# Side-chain swaps in a nanobody against an Oxalobacteraceae thioesterase

The target is a thioesterase superfamily protein from Oxalobacteraceae.

Target sequence: MKFTLPIQIRFAHCDPAGIVFYPRYFEFFNTVIEDWCEHGLGSSFREMHMQLGYGLPTAHVECSFLKPSELGEILQAQLSLTKVGNTSLHVEIALLGPDAVQRVLAKMVLVLMDMKTRKAISLPVSLRQKMMPYLKEVLGTEL

Starting nanobody, numbered sequentially along the chain: EVQLVESGGGLVQAGGSLRLSCVASGIIVSESLMAWYRQPPGNERDWVATIYYGSIKYADSVKGRFTVSRDNAKNTLYLQMNSLEPEDTATYYCWDSQYDIWGQGTLVTVSS

Structure prediction before any mutation:
């Protein structure tokens, strides 16, 4: 399945022509990941950082800007996993416009990290199990 | 379990009106990006309209004649079709973007 989140395109996100200025999409990606961790995995960034001493920093981003988004539009962000590694997640985030057309596609690699030591750590079994519903390859996309 | 069920199709005379319903289960219609599509006999599915929160968009061929709405209490998406033309004859489908699922469709036939 996909985790979804509405993203309202606001004045502060846009250039003078009312088109989203592309760096704002990266803020959207982080918001989607943070909300997914809290509402999809049951583990907020506050809990991870303040109680557990873990972080989920981004190691890699690829992004395709397929169609512009305009001031006042509401996009649907869709998050799925393409791979769950030992210490890493391969995340895909698509932003759909009100025309049902994909506006932006991001592929990201996140690493679970101990924030004191800055070392990658293995995904806990309980967290990994909560991730599995979002994994596209487990849902038979490639089979 | 996510399921979409269309209804309200039938035979109508040109110039007439018809309202289609799409009852959803397993998703919240008011929070979903959903669309209406139609498949004319012997043709591909064509996009008709999309709704997501307060944002609604229509294909040029139906603007001013068709209206999308929803009833959140019934978890139902509607397509109000006015000033129907024979070219509107098709099987109409609702679609959900999150699960990429379709209803079974409802046939609309517009007679001249």

All structures and binding outcomes here are computed predictions, and none has been measured.

## L33F

The calculation favors L33F over the starting design. In the binder's CDR1, Leu33 rests against the target's Gln76 and Leu96. Phe33 keeps those partners and also reaches Gly97 and Ala100, so the broader ring probably covers more of this largely nonpolar patch. This design becomes the parent, the one on which new swaps are made and judged.

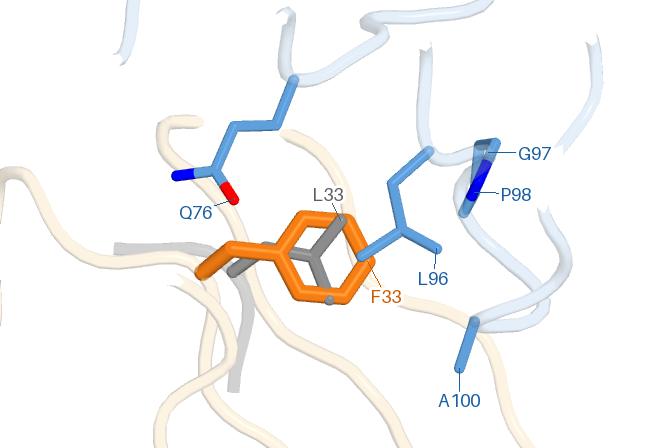
L33F, with the old side chain in gray, the new one in orange and target residues Gln76, Leu96, Gly97, Pro98 and Ala100 in blue. The close-ups each come from a single predicted structure, whose polar contacts are dashed; the text goes by what most predictions agree on, which may be fewer bonds.

## S97A

S97A is far inferior to the parent by the score. Ser97, in CDR3, hydrogen-bonds to the target's Gln76. Alanine lacks the hydroxyl, and the design has no reliable predicted pose, which suggests that this small polar group helps anchor the loop.

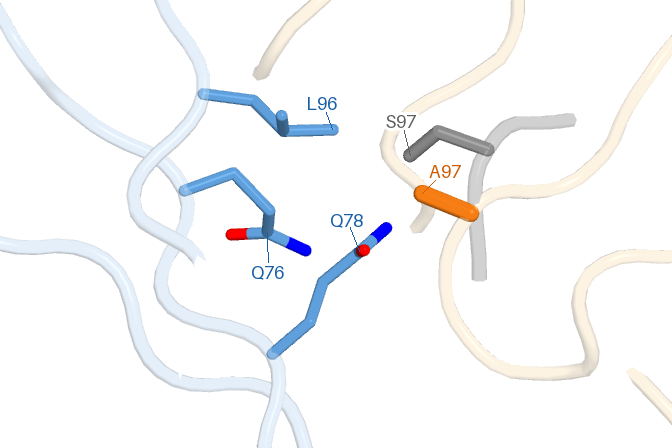
S97A beside target residues Gln76, Gln78 and Leu96.

## K57M

The calculation strongly disfavors K57M. Lys57 of CDR2 lies against the target's Pro98 and Asp99, whereas the methionine design cannot be placed with confidence. Methionine is similarly long and flexible but neutral, so a positive charge near Asp99 may matter.

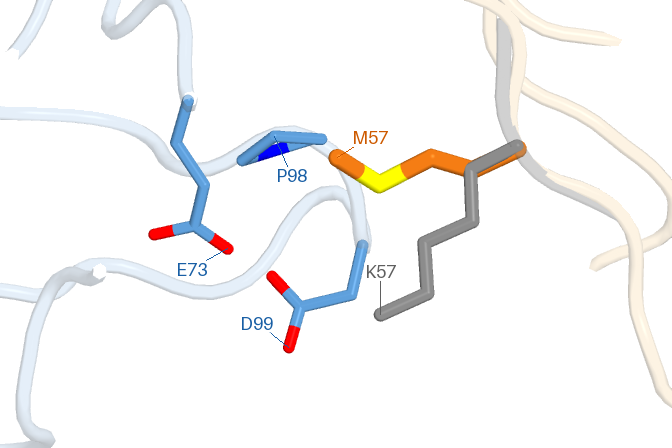
K57M, overlaid on the parent's pose, with target residues Glu73, Pro98 and Asp99.

## Y53E

With Y53E, the design is much inferior by the score. The binder's Tyr53, also in CDR2, leans on the target's Pro6, and aromatic rings generally pair well with proline. Glutamate offers a charge in place of that flat surface, a likely reason why no convincing pose emerges.

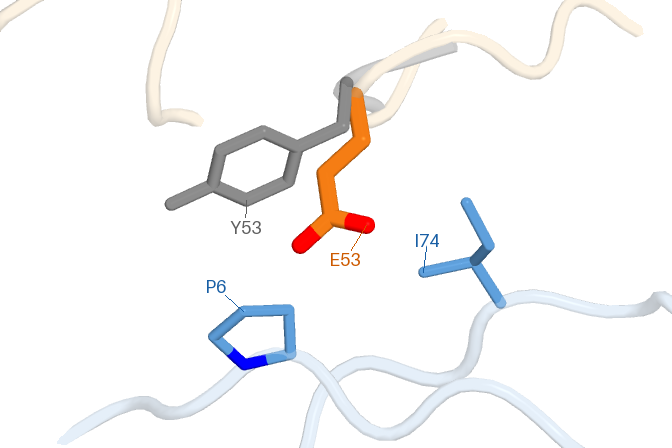
Y53E, superimposed on the parent's pose, near target residues Pro6 and Ile74.

## Y52F

Y52F is heavily disfavored by the calculation. In CDR2, Phe52 touches the same target residues as Tyr52: Pro6, Ile74, Leu75 and Gln76. The losses come elsewhere, as the binder's Phe33 leaves Leu96 and its Gln98 stops packing against Lys2. Removing the hydroxyl may subtly change how the nanobody sits.

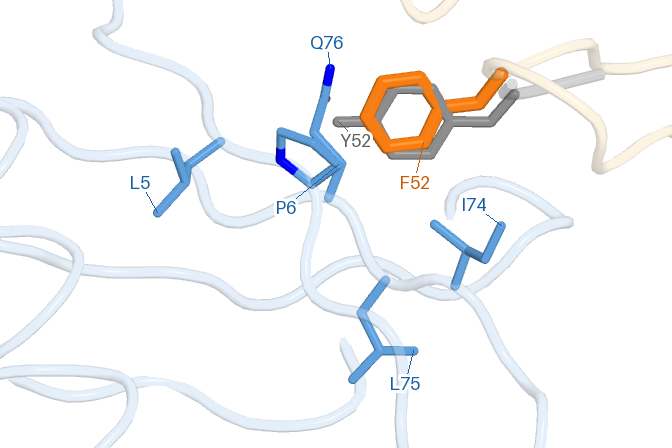
Y52F among target residues Leu5, Pro6, Ile74, Leu75 and Gln76.

## Q98N

By the score, Q98N is greatly inferior to the parent. Gln98 of CDR3 hydrogen-bonds to the backbone of the target's Lys2 and packs against Lys2 and Thr4. Asparagine carries the same amide on a chain one carbon shorter, perhaps too short to reach, and the pose becomes uncertain.

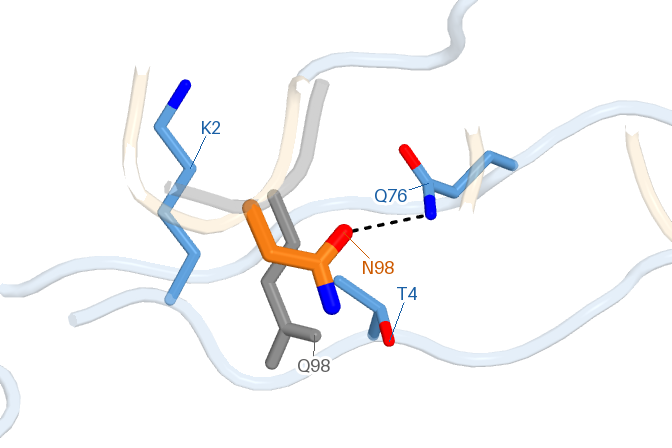
Q98N with target residues Lys2, Thr4 and Gln76.

## F33Y

The calculation disfavors F33Y by a wide margin. The binder's Phe33 fits against the target's Gln76, Leu96, Gly97 and Ala100, but tyrosine yields no dependable pose. The added hydroxyl may crowd the patch or be buried without a hydrogen-bond partner.

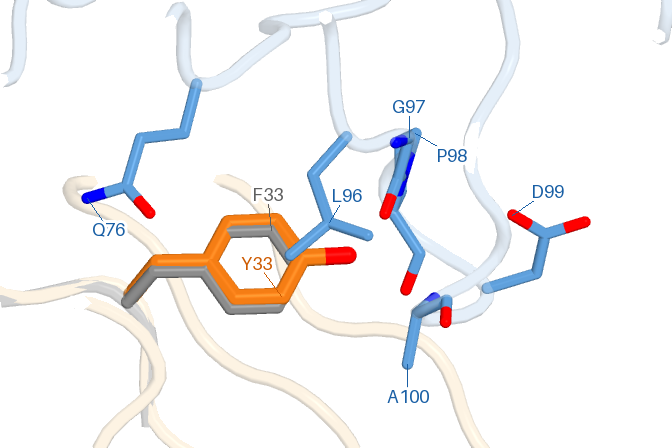
F33Y, laid onto the parent's pose, with target residues Gln76, Leu96, Gly97, Pro98, Asp99 and Ala100.

## G54S

G54S is superior to the parent by the score. Glycine and serine at this CDR2 position both only graze the target's Ile74, so the contacts do not explain the gain. Serine allows less backbone freedom and might steady the loop. The parent is now L33F/G54S.

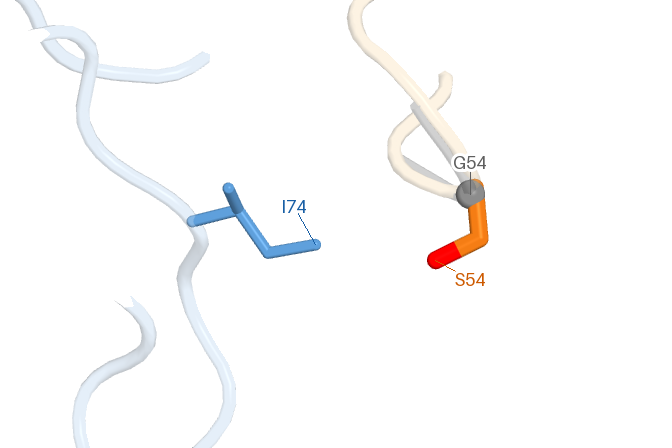
G54S next to the target's Ile74.

## M34L

M34L is favored by the calculation. Neither methionine nor leucine at this CDR1 position makes lasting contact with the target. Any benefit is presumably indirect, perhaps through packing within the nanobody next to Phe33. The swap is kept, making L33F/M34L/G54S the parent.

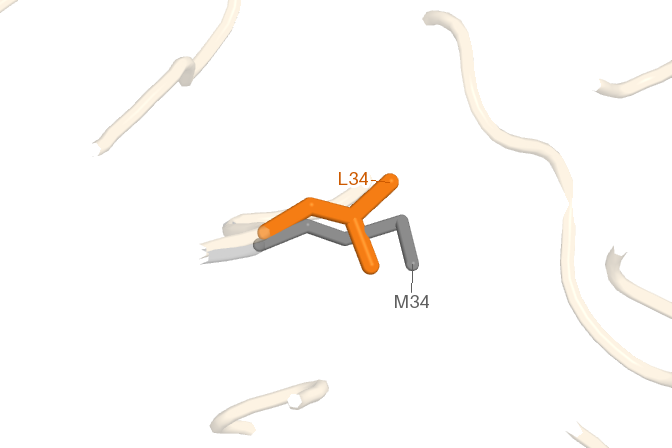
M34L, with no target residue near enough to be drawn.

## Y52W

Y52W proves far inferior by the score. The binder's Tyr52 nestles among the target's Pro6, Ile74, Leu75 and Gln76, and with tryptophan there is no trustworthy pose. The double ring may be too bulky. Since phenylalanine also fares poorly, aromatic character alone seems insufficient here.

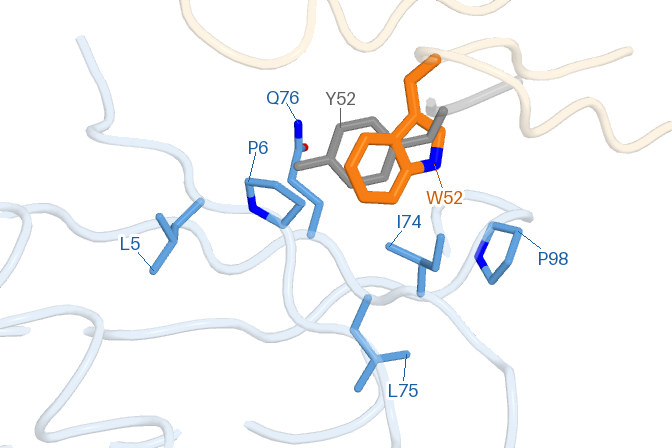
Y52W among target residues Leu5, Pro6, Ile74, Leu75, Gln76 and Pro98.

## K57Y

The calculation sharply disfavors K57Y. The binder's Lys57 touches the target's Pro98 and Asp99, though it also lies near the positive Arg103. Tyr57 removes that like-charge pairing but retains only Pro98. Other binder contacts vanish too: Tyr52 with Leu75, Ser55 with Ile74, and the hydrogen bond from Ser97 to Gln78. As with methionine, the inference is that lysine's fit beside Asp99 outweighs any repulsion.

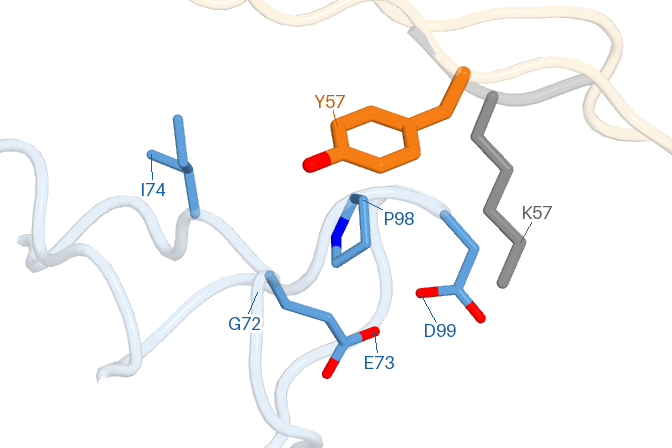
K57Y with target residues Gly72, Glu73, Ile74, Pro98 and Asp99.

## S55T

The S55T design is much inferior to the parent by the score. Ser55 in CDR2 sits against the target's Ile74. Threonine keeps the hydroxyl and adds a methyl branch, yet the complex is no longer confidently modelled. The branch may crowd the contact or strain the loop.

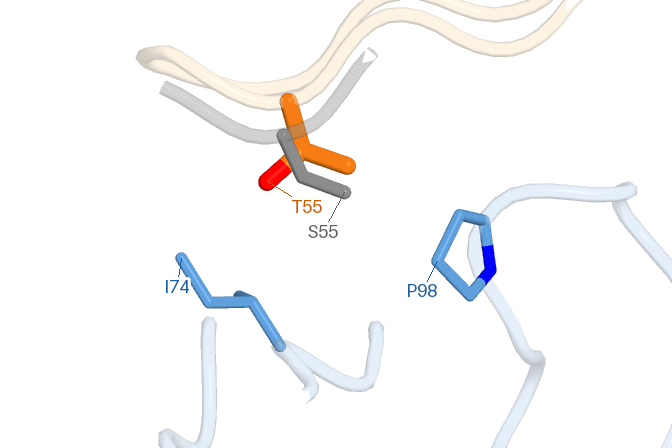
S55T beside target residues Ile74 and Pro98.

## Q98E

Q98E is strongly disfavored by the calculation. The binder's Glu98 still touches the target's Thr4, but loses both glutamine's packing against Lys2 and its hydrogen bond to that residue's backbone. Glutamate has the same reach but no side-chain hydrogen-bond donor. Together with Q98N, this suggests a need for both the length and the amide.

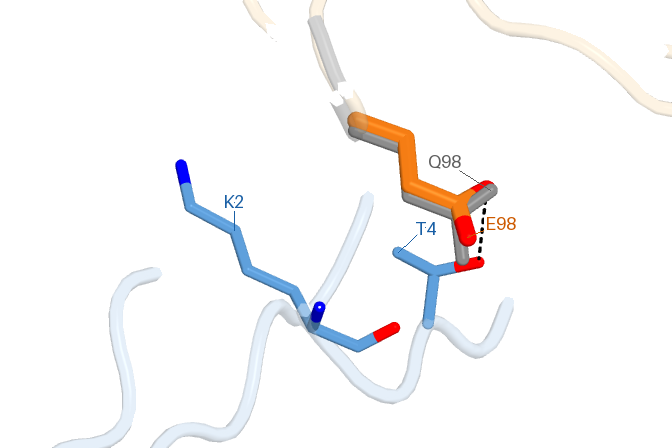
Q98E with target residues Lys2 and Thr4.

## T50Y

By the score, T50Y is inferior by a large margin. Thr50 of CDR2 packs against the target's Pro98 and hydrogen-bonds to its backbone. Tyrosine holds its hydroxyl much farther out, on a ring that probably lacks room, and no clear pose results.

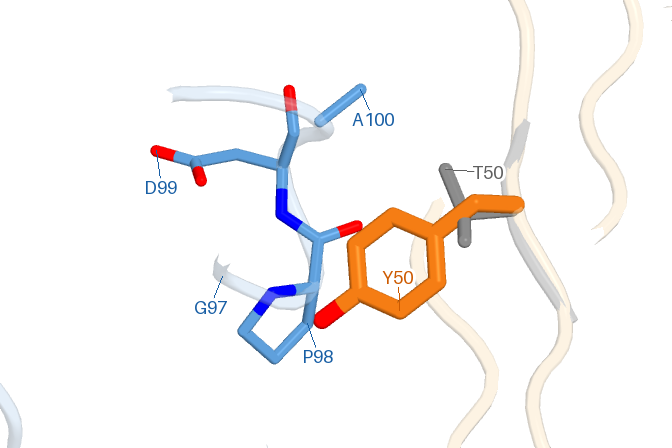
T50Y, overlaid on the parent's pose, with target residues Gly97, Pro98, Asp99 and Ala100.

## W95L

The calculation heavily disfavors W95L. Trp95, at the base of CDR3, presses against the target's Leu96. Leucine is also hydrophobic but much smaller, and its design has no secure pose. The broad indole may be needed to fill the space or support the loop.

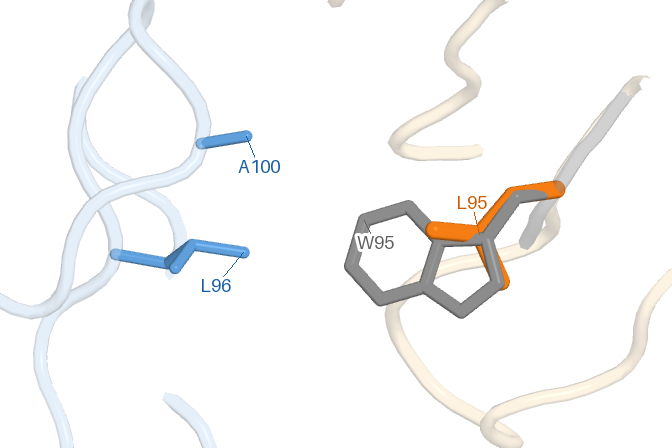
W95L, superimposed on the parent's pose, near target residues Leu96 and Ala100.

## Y52F with L33F/M34L/G54S

Made on the present parent, Y52F is inferior by the score, though less severely than before. The binder's Phe52 again matches tyrosine's contacts with the target's Pro6, Ile74, Leu75 and Gln76, so these do not account for the drop. The same direction in both backgrounds points to a role for the hydroxyl.

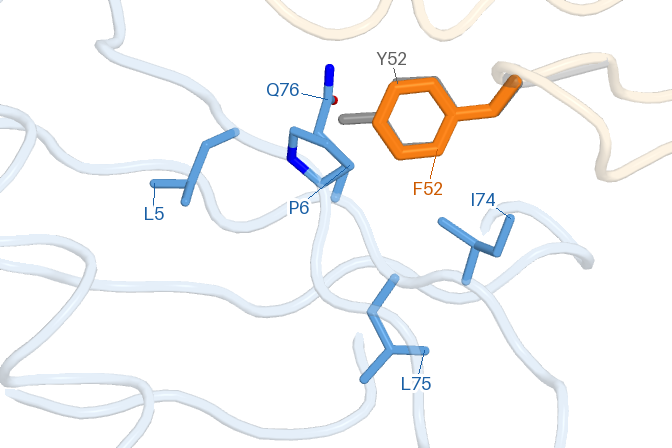
Y52F with target residues Leu5, Pro6, Ile74, Leu75 and Gln76.

## T50K

T50K is greatly disfavored by the calculation. The binder gives up Thr50, which packs on the target's Pro98 and bonds to its backbone, and the lysine design finds no credible pose. Lysine and tyrosine differ chemically but are both much longer than threonine, suggesting a site with little spare room.

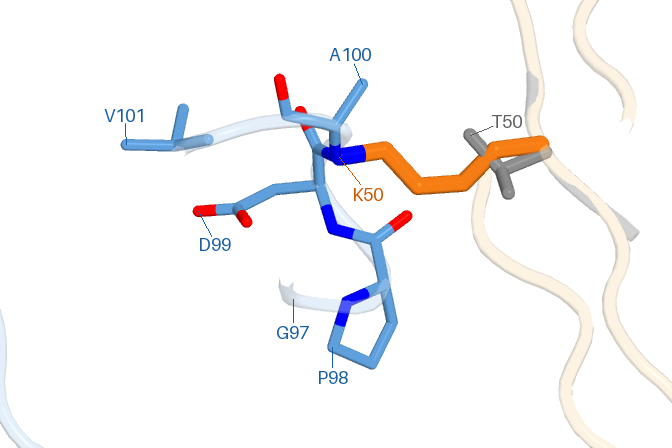
T50K, laid onto the parent's pose, with target residues Gly97, Pro98, Asp99, Ala100 and Val101.

## The resulting design and what the target wants

The best design overall is L33F/M34L/G54S. It is far superior to the starting nanobody by the score, and its interface is predicted with confidence.

Final sequence: EVQLVESGGGLVQAGGSLRLSCVASGIIVSESFLAWYRQPPGNERDWVATIYYSSIKYADSVKGRFTVSRDNAKNTLYLQMNSLEPEDTATYYCWDSQYDIWGQGTLVTVSS

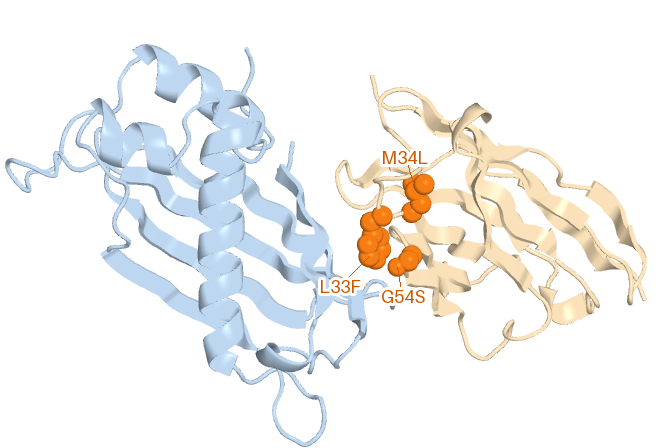
The whole final complex, with the target in pale blue, the binder in pale orange and side chains that differ from the start as orange spheres.

The predictions favor a binder that sets aromatic rings against the target's strands and adjoining loop, each with a particular shape. Phe33 suits the patch around Leu96, Gly97 and Ala100, and Trp95 also covers Leu96. Tyr52, with its hydroxyl, suits Pro6 and the stretch from Ile74 to Gln76, while Tyr53 rests on Pro6.

Around these rings, the calculation prefers polar side chains of the right reach. On the binder, these are Ser97 for Gln76 and Gln78, Gln98 for the Lys2 backbone, a compact Thr50 for Pro98, a small Ser55 beside Ile74, and Lys57 beside Asp99. Ser54 and Leu34 are also favored, apparently for indirect reasons. The binder's framework Trp47 touches Asp99 and its Tyr99 touches Met1, but neither has been varied.

The predictions argue against adding a hydroxyl at binder position 33, removing one at 52 or 97, adding bulk at 50, 52 or 55, shrinking 95 or 98, placing an acid at 53 or 98, and neutralizing 57. At these contact positions, even a close chemical relative is usually expected to weaken binding.